A binder for this site has to deal with two kinds of chemistry at once. The surface is mostly β-strand, and its greasy and aromatic side chains lie among charged ones, most of them aspartates. Any loop that settles here must displace water from both kinds. The target is a DUF2283 domain-containing protein from Planctomycetota, and the binder is a nanobody.

Target sequence: MKTIKILEKKENLDWDYDEDADVLYISIGEPTKAVSVDVGEGVIVRYSEEKGEVVGLTIIGVKEKTLSAIREKS

Starting nanobody: QVQLVESGGGLVQAGGSLRLSCAVSGRTDDIEVMGWFRQAPGKEREFVATIWWNSDTTLYADSVKGRFTISRDTAKNMVFLQMNSLKIEDTALYYCAVASDLKILLKNPGGRQVYWGQGTQVTVSS

Computed backbone of the complex, before any changes:
Amino acid sequence: MKTIKILEKKENLDWDYDEDADVLYISIGEPTKAVSVDVGEGVIVRYSEEKGEVVGLTIIGVKEKTLSAIREKS
Amino acid sequence: QVQLVESGGGLVQAGGSLRLSCAVSGRTDDIEVMGWFRQAPGKEREFVATIWWNSDTTLYADSVKGRFTISRDTAKNMVFLQMNSLKIEDTALYYCAVASDLKILLKNPGGRQVYWGQGTQVTVSS
Repeated sequence: MKTIKILEKKENLDWDYDEDADVLYISIGEPTKAVSVDVGEGVIVRYSEEKGEVVGLTIIGVKEKTLSAIREKS
Repeated sequence: QVQLVESGGGLVQAGGSLRLSCAVSGRTDDIEVMGWFRQAPGKEREFVATIWWNSDTTLYADSVKGRFTISRDTAKNMVFLQMNSLKIEDTALYYCAVASDLKILLKNPGGRQVYWGQGTQVTVSS
């Protein structure tokens, strides 16, 4: 089994937020082919099988999660 | 090649319910997300709901939250949209679509990486 690299690469970090869908896309490194791995709580990891590393994150419900968390603290 | 066939559209009174089906066939190895979109006359196509093929994770447009439910049957390669508490504003041509990634499906829907059905009409009357 390959050693899986998680968030070790700091190059070409980019993000894109889709306000209508409330989805945050985070890209790590150069664009590459990847598969999606659902890690729960609306977080989807984009994993490159070829490179053995995480190359992106998709976070569903960013605004909703943030508002809910803030309100629980009050 | 991937082919999508929607069914289940029709005429329904406001407050009613309708269930849409989408049969997916062909080469589906790379498909990871499926969704429903709709287009009313004179308006741009808008996302309605998406679901991951190998997960229960779903995403809904604000306008349909609590009223619509997306689901799938992976054994039959089918995607469904249960529409409850229908409003006149829900009148539209409803499309099933699939892609290899959520960003492709939602932000690049016109690209060759997204496969579309031909649509099924939903008409909600008062």

Every structure and every change in binding described here comes from a computer model, not from the lab. Nanobody residues are numbered straight along the chain rather than by an antibody scheme. Each variant is built on the best design so far, the parent sequence, and compared with it. Swaps are always in the binder.

We begin in CDR3 with L102->V. The leucine rests against the target's V23 and Y25. If the binder takes on this swap, its predicted engagement with the target will likely be impaired. Valine still touches Y25 but loses V23, and the neighboring K103 gives up its salt bridge to the target's D16. Being one carbon shorter, valine probably cannot span the same hydrophobic patch.

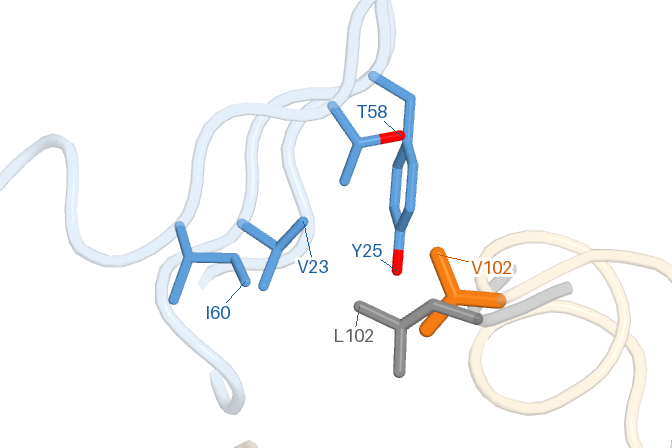
L102->V beside the target's V23 and Y25, with the old side chain gray, the new one orange and target residues blue. Here and below, any dashes link polar atoms that lie close in one sampled model; only those that persist from model to model count as bonds in the text.

Also in CDR3, S100->N replaces a serine that only grazes the target's R46. Per the model, this probably boosts affinity. The asparagine lies against the target's K33, hydrogen bonds to the backbone of A34, and holds R46 through both side chain and backbone. The binder's D30 also settles against K33, although K103 loses its bridge to D16. An amide reaches farther than a hydroxyl and offers separate donor and acceptor groups, which appears to suit this polar spot. N100 joins the parent sequence.

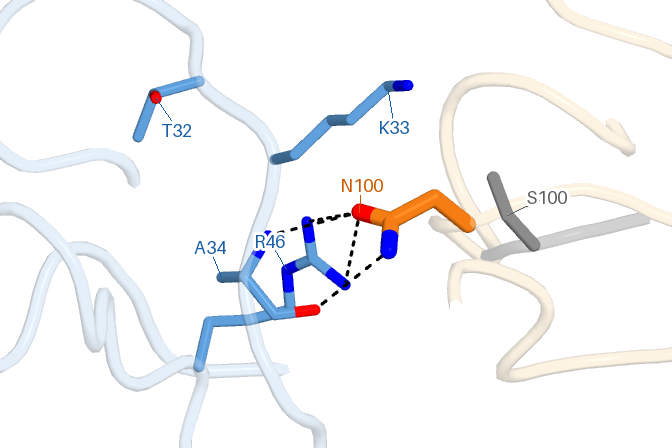
S100->N with the target's K33, A34 and R46.

K107->R changes a CDR3 lysine that forms a salt bridge with the target's D16 and leans on Y25. This variant is predicted to leave the binder about as able to bind as before. Arginine bridges to both D16 and D18 and stays against Y25. The extra pairing brings no clear gain, perhaps because exposed charges are already well satisfied by water. The parent sequence keeps its lysine.

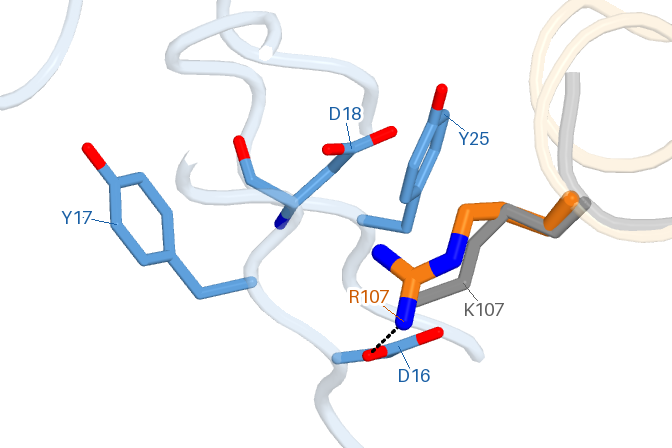
K107->R with the target's D16, D18 and Y25.

Over in CDR2, T57->I alters a threonine that hydrogen bonds to the target's D38. Computed binding strength seems far lower than for the parent sequence. Isoleucine presses against D38 and I44 but has no hydroxyl to offer, so the likely cost is a carboxylate covered without a partner. Farther away, the binder's D30 lets go of K33, and N100 loses its bond to A34.

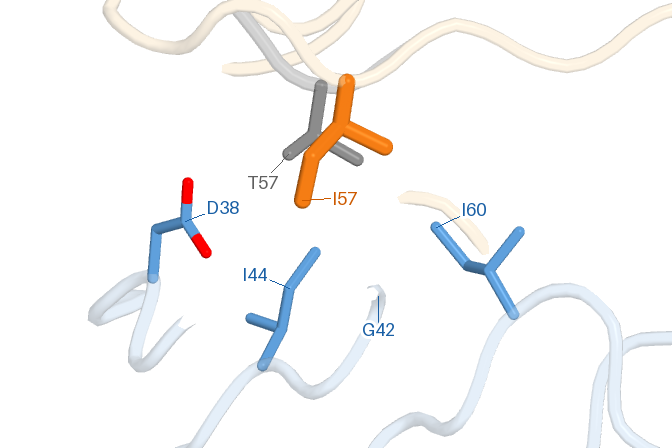
T57->I with the target's D38 and I44.

S55->Y + T58->D + L106->Q touches both CDR2 and CDR3. S55 hydrogen bonds to the target's D38, while T58 only brushes I60, and L106 sits at the fringe of D18, A21 and Y25. With these swaps, engagement is expected to be severely impaired. The model finds no convincing way to dock the variant, so there are no new contacts to read. Trading the small serine for a bulky ring is a plausible cause, but the swaps cannot be judged separately.

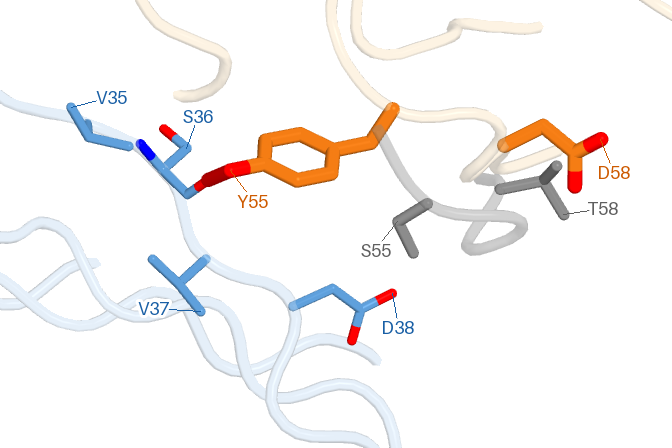
S55->Y and T58->D near the target's S36, V37 and D38.

D101->H replaces the CDR3 aspartate that forms a salt bridge with the target's R46. According to the model, it probably lowers affinity. Histidine touches Y25 and R46 but, being mostly neutral, cannot supply the charge. The binder's E32 picks up a bridge to R46 while losing its hold on V35 and the S36 backbone, and N100 parts from A34. K103 regains D16, yet the rearrangement apparently fails to make up for the aspartate.

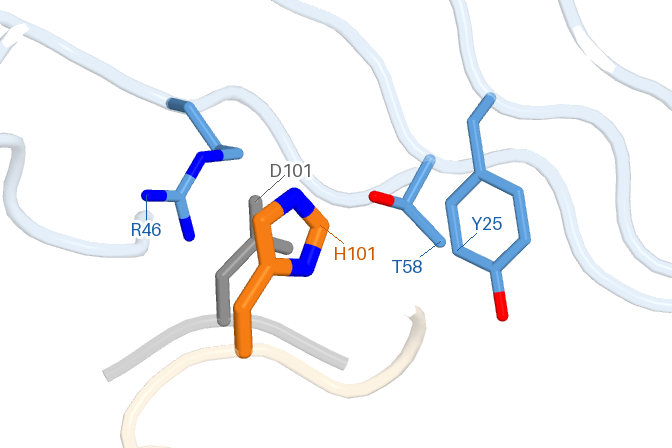
D101->H with the target's Y25 and R46.

W52->L concerns a CDR2 tryptophan that spreads across the target's S36, I44 and I60. The predicted result is a binder much less able to bind. Leucine retains only I44. The binder's L59 and L102 now touch I60, while D30 loses K33 and N100 loses A34. Hydrophobicity alone does not seem to be enough here, and a broad, flat ring probably helps seat the loops on the sheet.

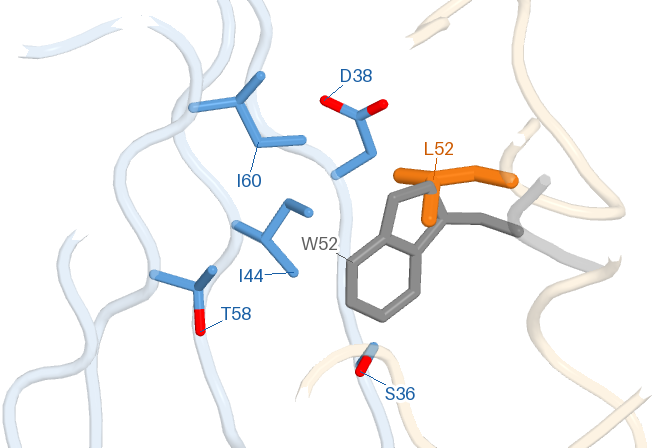
W52->L with the target's S36, I44 and I60.

In S55->D + L59->K + L106->Q, the outgoing residues are the serine bonded to the target's D38, a CDR2 leucine resting on V23, and the leucine loosely adjoining D18, A21 and Y25. Modelled binding looks far weaker than for the parent sequence, and no reliable complex emerges. An acid beside D38 and a charge on the greasy V23 would both be chemically awkward, though this variant cannot tell us which swap matters most.

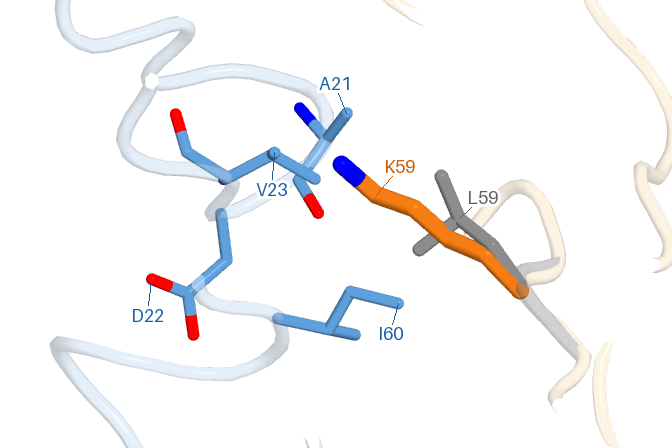
L59->K near the target's A21, V23 and I60, with the variant laid onto the earlier design's pose.

E32->I + S55->E + N100->E involves all three CDRs. E32, in CDR1, lies on the target's V35 and S36 and hydrogen bonds to the S36 backbone. S55 holds D38, and N100 links K33, A34 and R46. If the binder adopts this set, its modelled engagement will likely be greatly reduced. I32 merely touches S36. E55 bonds to the backbone of D38 but brings like charges together, and E100 gains a salt bridge to K33 while dropping the asparagine's hydrogen bonds. Any of these changes could contribute to the loss.

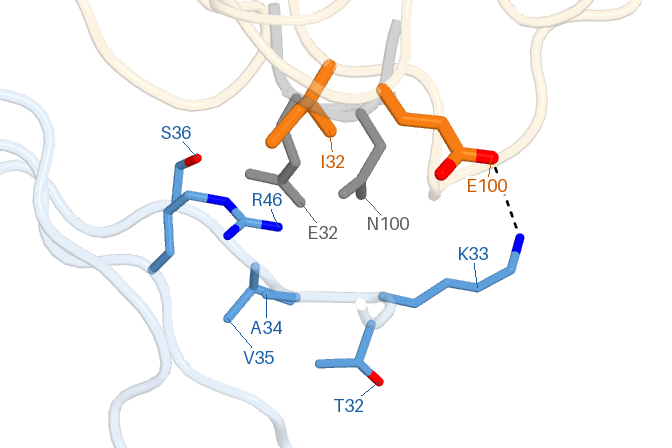
E32->I and N100->E with the target's K33, A34, V35, S36 and R46.

L59->G strips away the side chain that rests on the target's V23. The model suggests a steep drop in affinity and cannot place the binder with any certainty. Glycine leaves nothing to cover the valine and makes the backbone more flexible. Either effect could explain why such a modest-looking contact seems to matter so much.

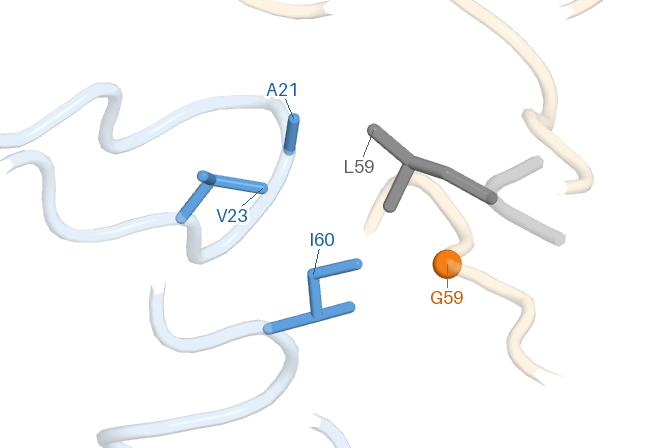
L59->G near the target's A21, V23 and I60.

S55->T adds a methyl group to the serine that hydrogen bonds to the target's D38. This variant is predicted to be less able to bind. Threonine still touches D38, but the hydrogen bond is gone, and the binder's D30 and E32 lose some of their packing on K33, V35 and S36. The branched side chain probably cannot aim its hydroxyl as serine does.

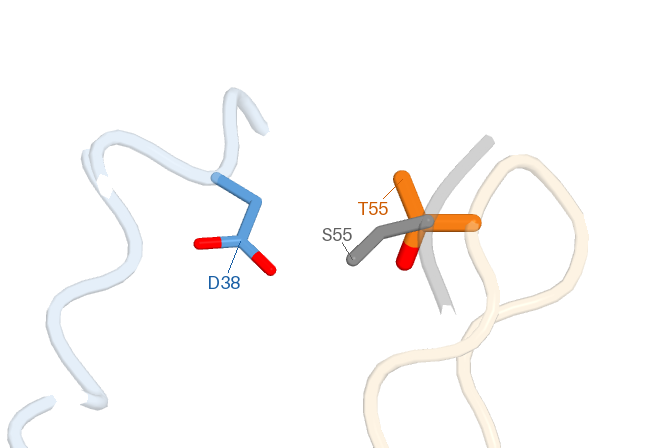
S55->T with the target's D38.

T57->V keeps the shape of the threonine bonded to the target's D38 while turning its hydroxyl into a methyl. Predicted binding seems weaker than for the parent sequence, though this call is less certain. Valine touches I44 and makes no bond to D38. Taken with the isoleucine result, this suggests that the hydroxyl is worth more here than extra hydrophobic contact.

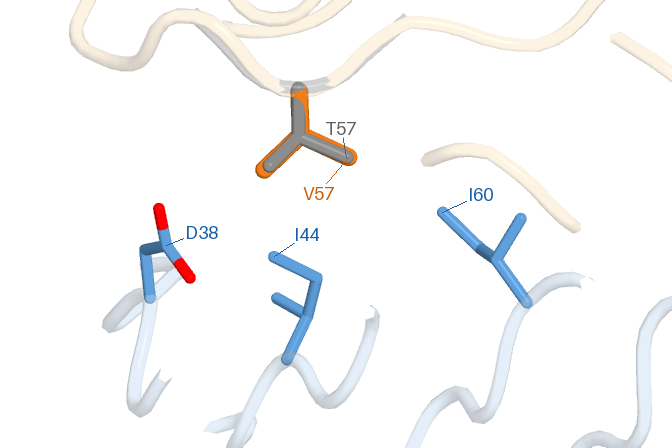
T57->V with the target's D38, I44 and I60.

L106->R changes the CDR3 leucine that hardly reaches the target's D18, A21 and Y25. With arginine here, the computed engagement will likely be enhanced. The new side chain forms a salt bridge with D18. It probably helps because it gives a partner to an acid that the leucine could not use, while sacrificing very little packing. R106 is carried forward alongside N100.

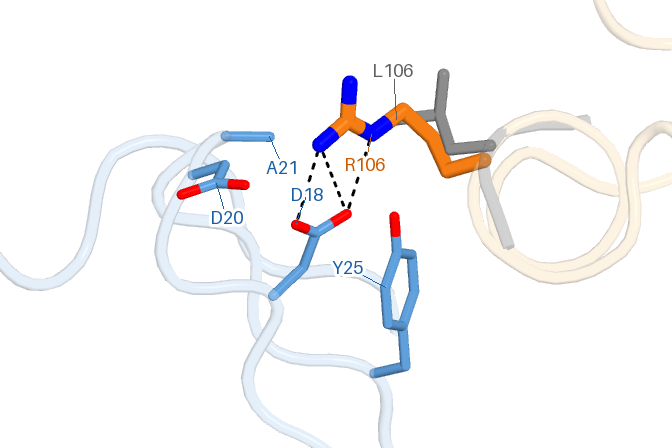
L106->R with the target's D18, A21 and Y25.

K103->T shortens a CDR3 lysine that lies against the target's Y25. Per the model, this probably lowers affinity by a wide margin. Threonine still touches Y25, and the binder's L59 even gains contact with A21, so the contacts do not explain the drop. One possibility is that the lysine's positive charge helps near the target's D14 and D16 even without a steady salt bridge.

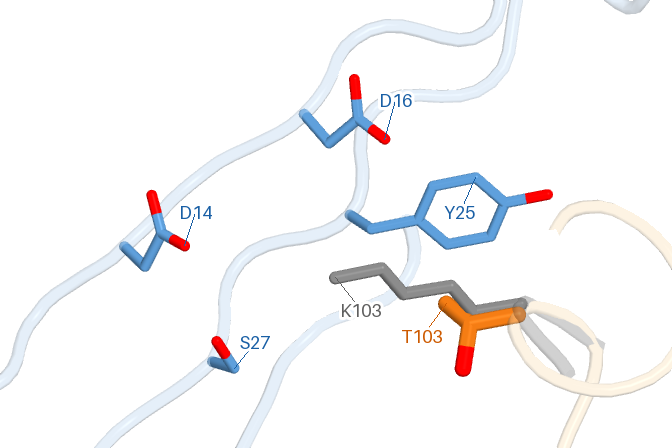
K103->T with the target's D14, D16 and Y25.

D101->I puts a branched hydrocarbon in place of the CDR3 aspartate paired with the target's R46. This variant is predicted to leave the binder far less able to bind, and the model settles on no dependable arrangement of the two proteins. Like histidine, isoleucine lacks the negative charge, and its side chain cannot hydrogen bond either, which may be why its loss is the larger one.

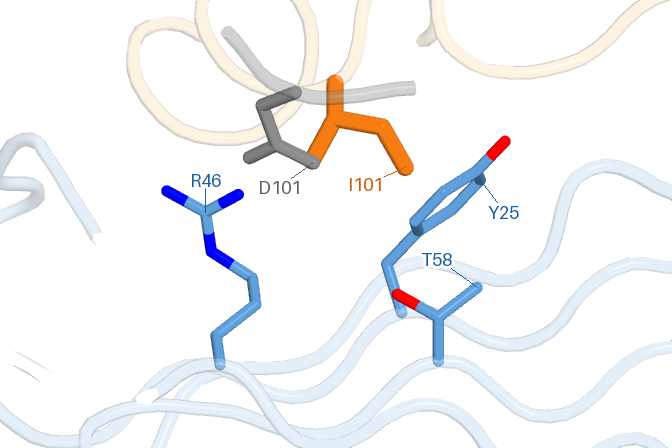
D101->I near the target's Y25 and R46.

W52->Y + W53->R + K107->R pairs two CDR2 swaps with one in CDR3. In the current parent sequence, W52 covers the target's I44 and I60, W53 has no lasting contact with the target, and K107 bridges to D16. Computed binding strength seems higher than for the parent sequence. Y52 keeps an aromatic ring against I44 and touches S36, while R53 also stays clear of the target. R107 retains the D16 bridge, hydrogen bonds to the backbone of Y17 and leans on D18. Elsewhere, the binder's R106 gains Y25 and L59 gains A21, while L102 loses V23. No single swap can take the credit, particularly as K107->R made little difference alone on an earlier parent sequence. All three are kept.

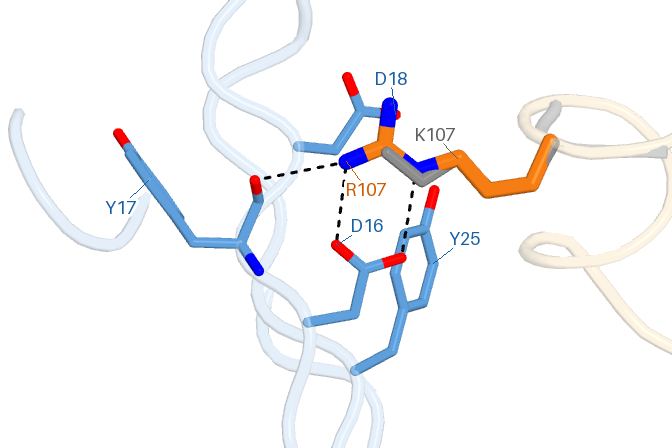
K107->R with the target's D16, Y17, D18 and Y25.

That makes the best design W52->Y + W53->R + S100->N + L106->R + K107->R. It is predicted to bind far better than the starting nanobody, and the model is confident about its interface.

Final nanobody: QVQLVESGGGLVQAGGSLRLSCAVSGRTDDIEVMGWFRQAPGKEREFVATIYRNSDTTLYADSVKGRFTISRDTAKNMVFLQMNSLKIEDTALYYCAVANDLKILRRNPGGRQVYWGQGTQVTVSS

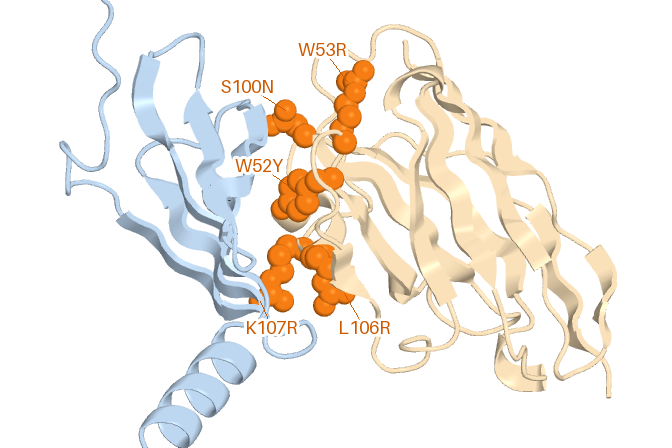
The whole final complex, with the target pale blue, the binder pale orange and the side chains that differ from the start as orange spheres.

For this target, the predictions favor hydrophobic cover framed by well-matched polar partners. The cover comes from an aromatic ring at binder position 52, over the target's I44, and leucines at 59 and 102, over A21, V23 and Y25. Serine at 55 and threonine at 57 give the target's D38 its hydroxyl partners. Asparagine at 100 ties together A34 and R46, and aspartate at 101 answers the charge of R46, while the binder's D30 and E32 hold K33 and S36. Long, positive side chains at 103, 106 and 107 meet the target's D14, D18 and D16, respectively.

The predictions argue against smaller aliphatic residues or glycine in the hydrophobic cover, greasy side chains at 57, removing the acid at 101 and trading the lysine at 103 for a short, neutral residue. Position 55 seems best left as serine, since even threonine is disfavored, though the evidence against acids or a bulky ring there comes only from combined swaps.